The target was the 26 kDa periplasmic immunogenic protein of Propionispira, or possibly one domain of it: MKKITFLMFICTLLWLPLSTVQAESVENTAIHTISVQGNSSLTATPDQADISIGITTTAATANIAAQENAVIANDIQTNLAALGIAKDKIHTKNYTFYPTYNNNTTTDHANEITGYAADNTVSVTLDDIAMLSDVIDSSIKSGANKVNSINFTMKNPKDMQQKALQAAIKDAREKADSIAKALGKHVTNVVSVSENNSYIESRNFASFSLRKSDGLSTPIEPDEIHINSTVQVQFIMD

The starting design was a 73-residue minibinder: MKLTDKDFDLLKEKLLAAYEELSKDSKDPITFSAKRDNGNPRITLESDSRDPDFAYKIYQKLMDIVEEFAAKL

Modelled complex:
């Protein structure tokens, strides 16, 4: 009886250590990750403006309306070049041509052609925003009759877009470090980075009509523009 | 001139054919569009052109087609 009991205790002790070793190896396979979104919004002063200038002419014949429009468009380009604006910064974009009609009359003249209109858009990329009033005033003197839009932007946004991206990645890392610290851990590596968007947010001015006698009475001043970036980053912590 | 859908489709076909012929010699890309605005035809030429004379020459010929088409209604 005593010899058999001793042998059973030795076999039982040898089997207990094997069970503990297997449990420890299972714990070591866990990978702990942190998924965060990094955001940035960098501010910049705009150094360029895109101006859309409208020219509308009306005449009894299509040929006269188009010729008058072309004369005004050529005069705008010539007078802006005289201000020092390079020819490659001035483009004609949208020629729209249409008959004019009597609309909603109580007479038998409804839908009768009364003449012709030509609409032209002259686009100007302005590298010196301080010249904006001079460009508009010169265009009025040349025969422009509205400003379709003014958009403030950057000549070379790529460097600021790259800085915004780096700032978004830094924001993601700072978030991940804070989360890991609160859990009693630290960030050790990166699993993945995904760039969602990088875009420029700027204020556009609504269209307004110009009167040849009035000019631009109020200075148009640009607001700061925002270069925005968003990234998704997955980190490893331990 | 308020056009039926059928008459406008015929006018648009004539304008597109003339536009393709007239634009063969174009150095600049031009996009042609013909739409109805309150039932009336509206022709748009879209181009990033430095030559303002080119577009009005095409317009003049396209509007001759509109005038001829209207006279036959």
């Amino acid at each position: 009886m005593k010899k058999i009991t001793f042998l059973m205790f030795i076999c039982t002790l040898l089997w207990l250590p094997l069970s503990t070793v297997q449990a420890e190896s299972v714990e070591n396979t866990a990978i702990h990750t942190i998924s965060v979104q990094g955001n940035s919004s960098l501010t910049a002063t705009p150094d360029q403006a895109d101006i859309s200038i409208g020219i509308t002419t009306t005449a009894a014949t299509a040929n006269i309306a188009a010729q008058e429009n072309a004369v005004i468009a050529n005069d705008i380009q010539t007078n802006l070049a005289a201000l020092g604006i390079a020819k490659d910064k001035i483009h004609t974009k949208n020629y729209t041509f249409y008959p004019t009609y009597n609309n909603n009359t109580t007479t038998d003249h409804a839908n009768e052609i009364t003449g012709y209109a030509a609409d032209n858009t002259v686009s100007v990329t302005l590298d010196d925003i301080a010249m904006l009033s001079d460009v508009i005033d010169s265009s009025i003197k040349s025969g422009a009759n509205k400003v379709n839009s003014i958009n403030f932007t950057m000549k070379n946004p790529k460097d600021m877009q790259q800085k915004a991206l780096q700032a978004a990645i830094k924001d993601a890392r700072e978030k991940a470090d804070s989360i890991a610290k609160a859990l009693g851990k630290h960030v050790t590596n990166v699993v993945s980075v995904s760039e969602n968007n990088s875009y420029i947010e700027s204020r556009n001015f609504a269209s307004f009509s110009l009167r040849k006698s009035d000019g631009l009475s109020t200075p148009i001043e640009p607001d700061e523009i925002h270069i925005n970036s968003t990234v998704q980053v997955q980190f490893i912590m331990d | 001139m308020k056009l039926t859908d059928k008459d406008f489709d015929l006018l648009k076909e004539k304008l597109l054919a003339a536009y393709e012929e007239l634009s063969k010699d174009s150095k600049d890309p031009i996009t042609f569009s013909a739409k109805r605005d309150n039932g009336n035809p509206r022709i748009t030429l879209e181009s990033d052109s430095r030559d303002p004379d080119f577009a009005y020459k095409i317009y003049q010929k396209l509007m001759d087609i509109v005038e001829e088409f209207a006279a036959k209604l």

The site consisted of a target strand edge and a neighbouring helix. The binder's second strand paired with the backbone of target Lys93, Tyr95 and Phe97, while its second helix covered target Ala62, Ala66, Ala70 and Phe97. All structures and outcomes described here were computed rather than measured.

## Mutant 1: N40H+E67V

The model suggested that N40H+E67V left affinity far lower than in the starting design. Binder Asn40 had rested against target Tyr101, and binder Glu67 against target Tyr116. Valine is shorter than glutamate and less suited to a helix, but the mutant could not be placed reliably, so the cause remained uncertain.

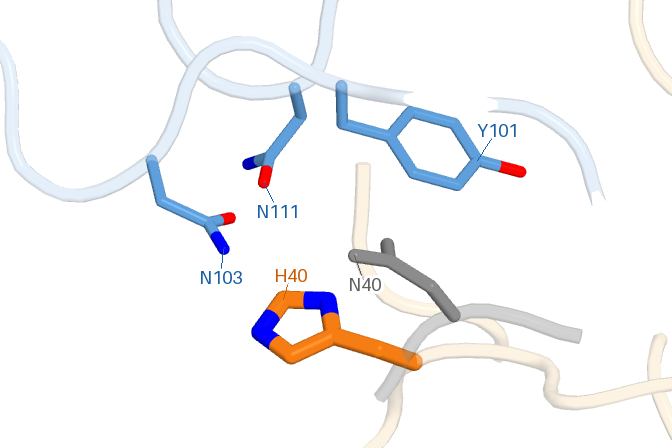
N40H overlaid on the earlier pose, with the old side chain gray, the new one orange, and target Tyr101, Asn103 and Asn111 blue. Each close-up shows one of several predicted models, with close polar atoms joined by dashes; the text goes by what most predictions agree on, which may be fewer bonds.

## Mutant 2: R42Y+S47M+D48Q

Introducing R42Y+S47M+D48Q brought a steep decline in predicted binding. On the binder's pairing strand, Arg42 had formed a salt bridge with target Asp119, and Ser47 a backbone hydrogen bond with target Lys93. Just beyond, binder Asp48 had hydrogen-bonded to target His91. Removing these charged side chains may have mattered, although no dependable complex emerged to show it.

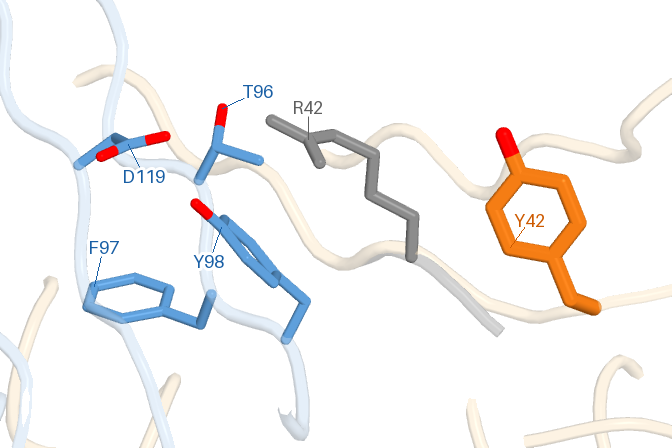
R42Y overlaid on the earlier pose, beside target Thr96, Tyr98 and Asp119.

## Mutant 3: I43N+D53Q+E67R

The I43N+D53Q+E67R mutant's predicted engagement with the target remained about steady, and the edits were not kept. The binder adopted a different pose, losing the backbone bond from its residue 43 to target Phe97. None of the new residues made a lasting contact, so the level result said little about their fit to the original site.

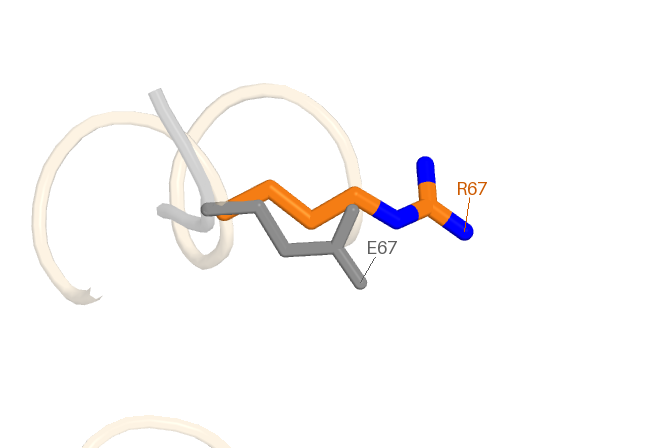
E67R, with the old binder overlaid on the new pose and no target residue near enough to draw.

## Mutant 4: N38R+R42H

Computed affinity after N38R+R42H stood below that of the best design so far. Binder Asn38, in a loop, had no regular partner, whereas binder Arg42 had lain across target Thr96 and Tyr98 and reached Asp119. Histidine is shorter and mostly uncharged, a plausible handicap that the uncertain placement could not confirm.

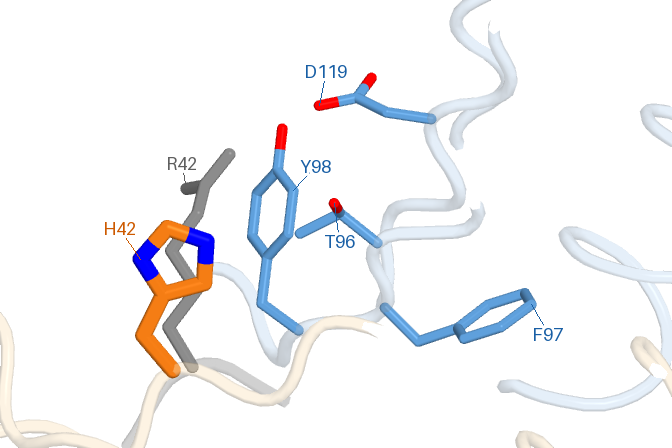
R42H overlaid on the earlier pose, near target Thr96, Tyr98 and Asp119.

## Mutant 5: R50I+D53N+Y59M

With R50I+D53N+Y59M on the binder, modelled binding was roughly flat, and the starting design was retained. In the binder's loop, Ile50 exchanged arginine's contacts with target Asp88 and His91 for packing against Thr92 and Lys93 and a backbone bond to Thr92. Binder Asn53 only grazed target Asn74, and binder Met59 still met target Phe97. Loss of the salt bridge to target Asp119 and the hydrogen bond to His91 may have offset any gain.

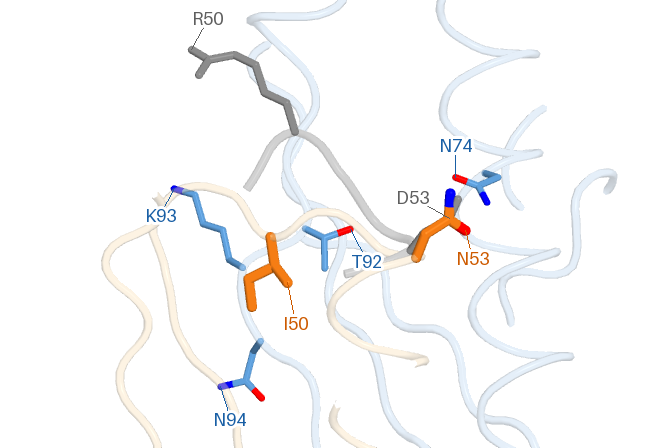
R50I and D53N near target Asn74, Thr92 and Lys93, with the old binder overlaid on the new pose.

## Mutant 6: N40Q+Y59W

Predicted affinity for the N40Q+Y59W mutant went down. Both edits enlarged binder side chains already in contact, Asn40 with target Tyr101 and Tyr59 with target Phe97. Tryptophan may have crowded the helix face, but the complex was too poorly defined to tell.

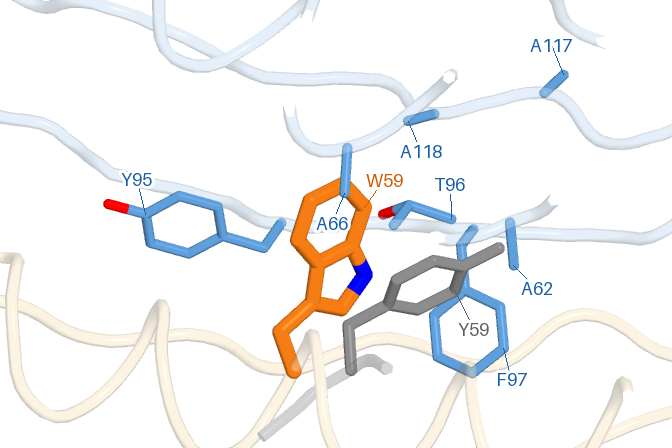
Y59W among target Ala62, Ala66, Tyr95 and Phe97.

## Mutant 7: M1P+T44N

The model suggested that M1P+T44N left affinity much lower than before. The binder's terminal Met1 had touched target Tyr101 and bonded to the backbone of Asn111, while binder Thr44 had hydrogen-bonded to target Thr96. Proline lacks methionine's reach and flexibility, but without a trustworthy structure neither edit could be blamed.

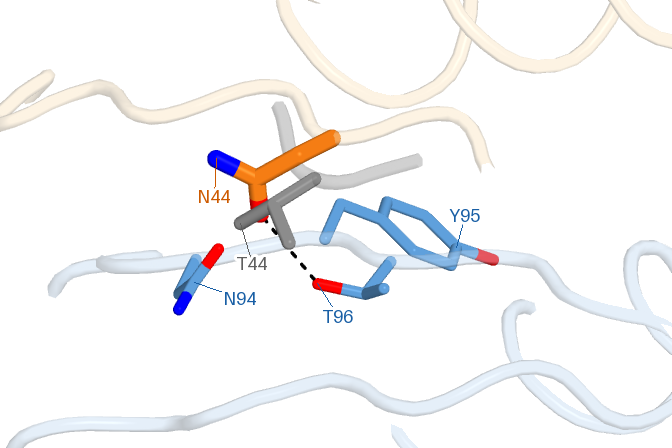
T44N opposite target Asn94, Tyr95 and Thr96.

## Mutant 8: L45M+P52F+Y59F

Introducing L45M+P52F+Y59F produced a decline in expected binding. Binder Leu45 and Pro52 had both hydrogen-bonded through their backbones to target Tyr95, next to where binder Tyr59 met target Phe97. A bulky ring replacing proline at the start of the helix might have disturbed this junction, though the mutant's position was unresolved.

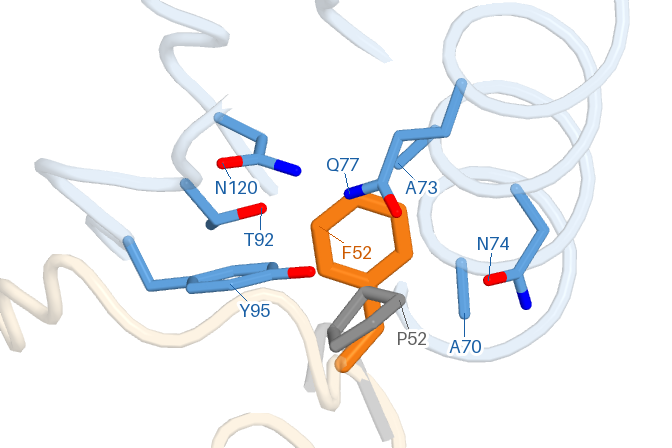
P52F overlaid on the earlier pose, near target Asn74, Gln77, Thr92 and Tyr95.

## Mutant 9: N40S+S47E+Y56M

The N40S+S47E+Y56M mutant's engagement with the target was predicted to fade. The edits shortened the side chain facing target Tyr101, added a charge to the pairing strand and removed the ring covering target Ala66 and Ala70. No reliable arrangement was found, leaving the loss unexplained.

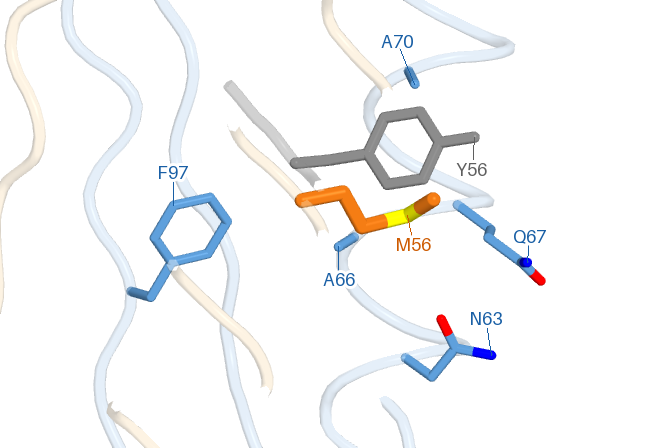
Y56M beside target Ala66, Gln67 and Ala70.

## Mutant 10: Y56S+Y59M+M63V

Predicted affinity after Y56S+Y59M+M63V stood far above that of the best design so far, and all three edits were carried forward. Each reduced bulk on the binder's second helix. Ser56 only brushed the target, but Met59 lay against both target Tyr95 and Phe97, and Val63 nestled among target Ala62, Asn63, Ala66 and Phe97.

Elsewhere, binder Asp37 gained packing against target Pro99 and hydrogen bonds to Tyr101, while the salt bridge to target Asp119 disappeared. A slimmer helix probably seated better against the target's alanines and aromatic rings. The credit belonged to the set, particularly as Y59M had already appeared in a neutral mutant.

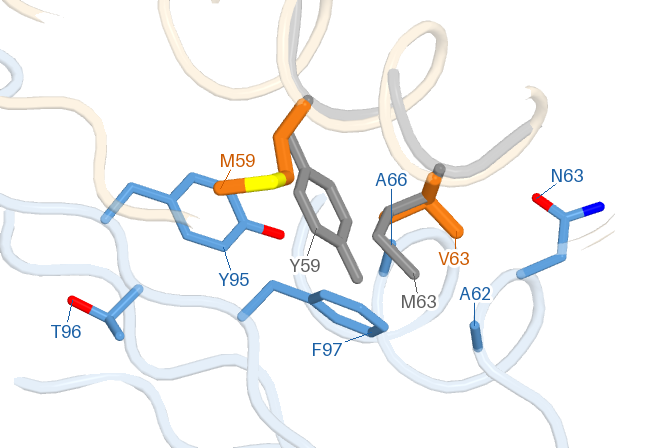
M63V and Y59M near target Ala62, Ala66, Tyr95 and Phe97, with the old binder overlaid on the new pose.

## Mutant 11: N40H+T44N

With N40H+T44N on the binder, computed binding was up against the best design so far, and both edits were kept. Binder His40 preserved contacts with target Pro99 and Ile113. Binder Asn44 hydrogen-bonded to target Thr96, which threonine by then only skimmed, perhaps because the amide reached farther. Binder Asp53 also gained a bond to target Asn74, and contacts shifted in the preceding loop.

Both edits had appeared in mutants that fared far worse. Their earlier companions, or the bulkier helix of the starting design, presumably made the difference.

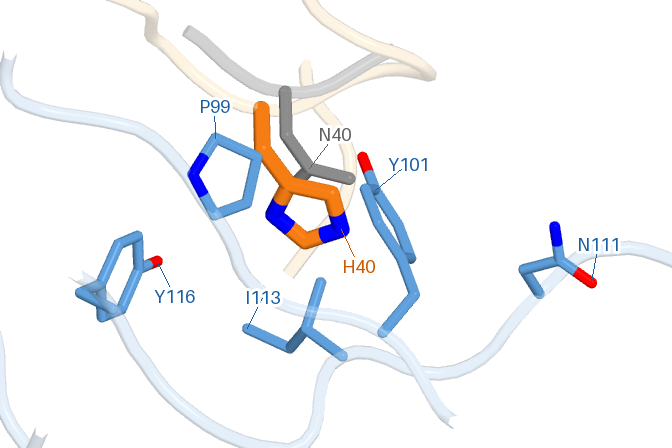
N40H beside target Pro99, Tyr101 and Ile113.

## Mutant 12: S23T+N38R+S47T

Predicted affinity for the S23T+N38R+S47T mutant stayed about the same, and it was set aside. Binder Thr23, in the first helix, had no steady partner, and binder Arg38 leaned on target Tyr101 as asparagine had. Binder Thr47 added packing against target Thr92 and Lys93, but nearby gains and losses apparently cancelled.

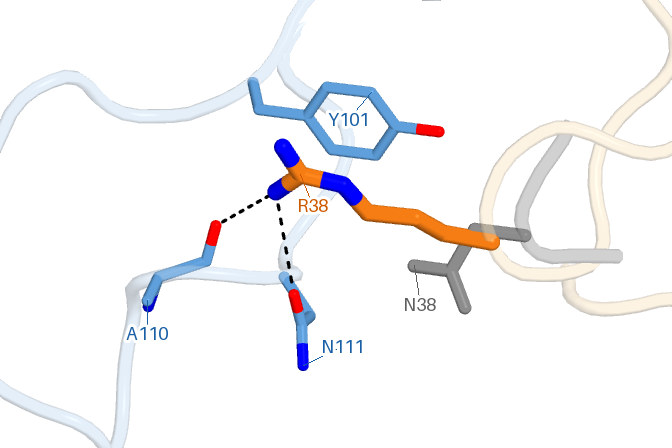
N38R near target Tyr101, Ala110 and Asn111.

## Mutant 13: R42H+S49G+D53P

The model suggested that R42H+S49G+D53P left affinity far lower than before. Binder His42 still met target Tyr98, and binder residue 49 remained peripheral. Binder Pro53 touched target Gln77 but could not reproduce aspartate's hydrogen bonds to Asn74 and Gln77. These losses, with that of a bond from binder Asp37 to target Tyr101, probably contributed.

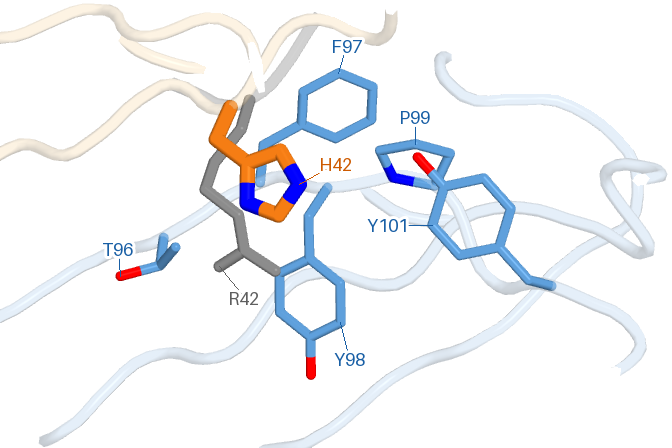
R42H near target Thr96, Tyr98 and Tyr101.

## Mutant 14: R50Y+M59Q+D64Q

Introducing R50Y+M59Q+D64Q caused a large decline in modelled binding. Binder Arg50 had bonded to the backbone of target Thr92, and binder Asp64 to target Asn63. Glutamine at binder position 59 put a polar amide where methionine had covered aromatic rings, a likely mismatch, although no credible complex was available to check.

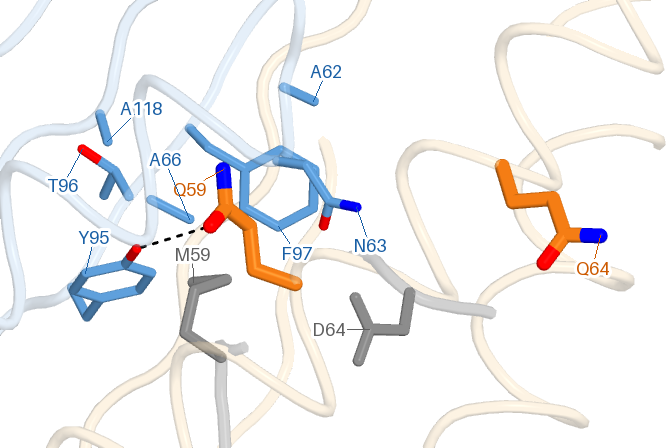
M59Q and D64Q near target Asn63, Tyr95 and Phe97.

## Mutant 15: I43D+E46D+E67L

The I43D+E46D+E67L mutant's predicted engagement faded sharply. Binder Ile43 had both paired with and packed against target Phe97, while binder Glu46 was marginal. Binder Glu67 had by then been hydrogen-bonding to target Ala62 and Asn63. Aspartate suits strands poorly and leucine's side chain cannot hydrogen-bond, but with the placement in doubt these remained inferences.

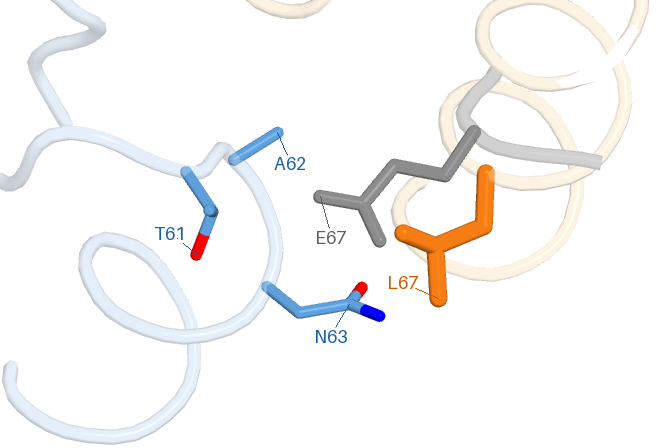
E67L overlaid on the earlier pose, beside target Thr61, Ala62 and Asn63.

## Mutant 16: D37K+I43L

Expected affinity after D37K+I43L stood below that of the best design so far. Binder Leu43 kept the backbone bond and packing with target Phe97. Lys37, in the binder's first strand, lost aspartate's hydrogen bonds to target Tyr101 and its contact with Pro99, and binder Asn38 also slipped off Tyr101. The contacts pointed to position 37, though neither edit was tested alone.

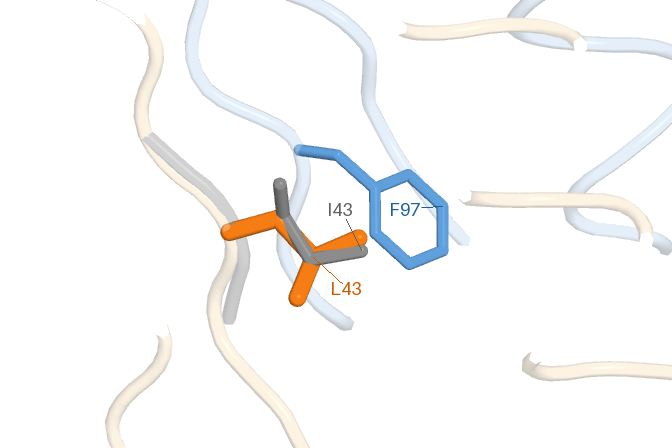
I43L against target Phe97.

## The resulting design

The best design overall was mutant 11, which carried N40H+T44N+Y56S+Y59M+M63V and was predicted to bind far better than the start, through a confidently modelled interface: MKLTDKDFDLLKEKLLAAYEELSKDSKDPITFSAKRDNGHPRINLESDSRDPDFASKIMQKLVDIVEEFAAKL

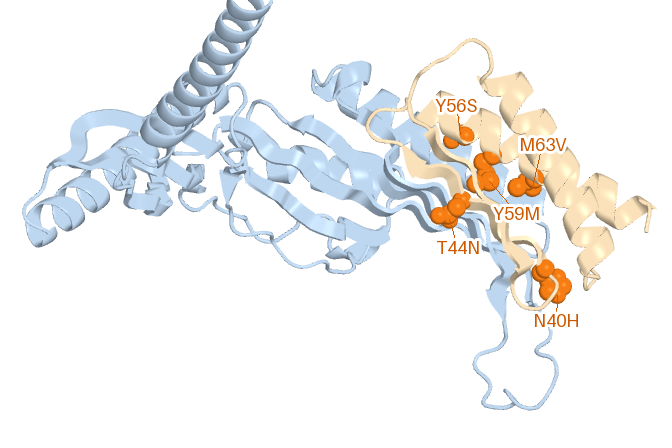
The final complex, with the target pale blue, the binder pale orange and the side chains changed from the start as orange spheres.

The predictions favored a binder that paired with the target's strand edge through the backbone of positions 43, 45 and 47, with a hydrogen-bonding side chain at 44 facing target Thr96. Beside it they favored a slim helix face: small Ser56, flexible nonpolar Met59 over target Tyr95 and Phe97, and compact Val63 near target Ala62 and Ala66. Around this core, binder Asp37 hydrogen-bonded to target Tyr101, Asp53 to target Asn74 and Gln77, and Asp64 and Glu67 to target Asn63. Binder His40 covered target Pro99 and Ile113, and binder Arg42 covered target Tyr98 without needing its salt bridge.

Because edits always came in groups, the cautions were tentative. The predictions disfavored designs with aromatic replacements for Arg42, tryptophan or glutamine at 59, aspartate in the pairing strand, hydrophobic residues at 67, or lysine at 37 and proline at 53 in place of the hydrogen-bonding aspartates.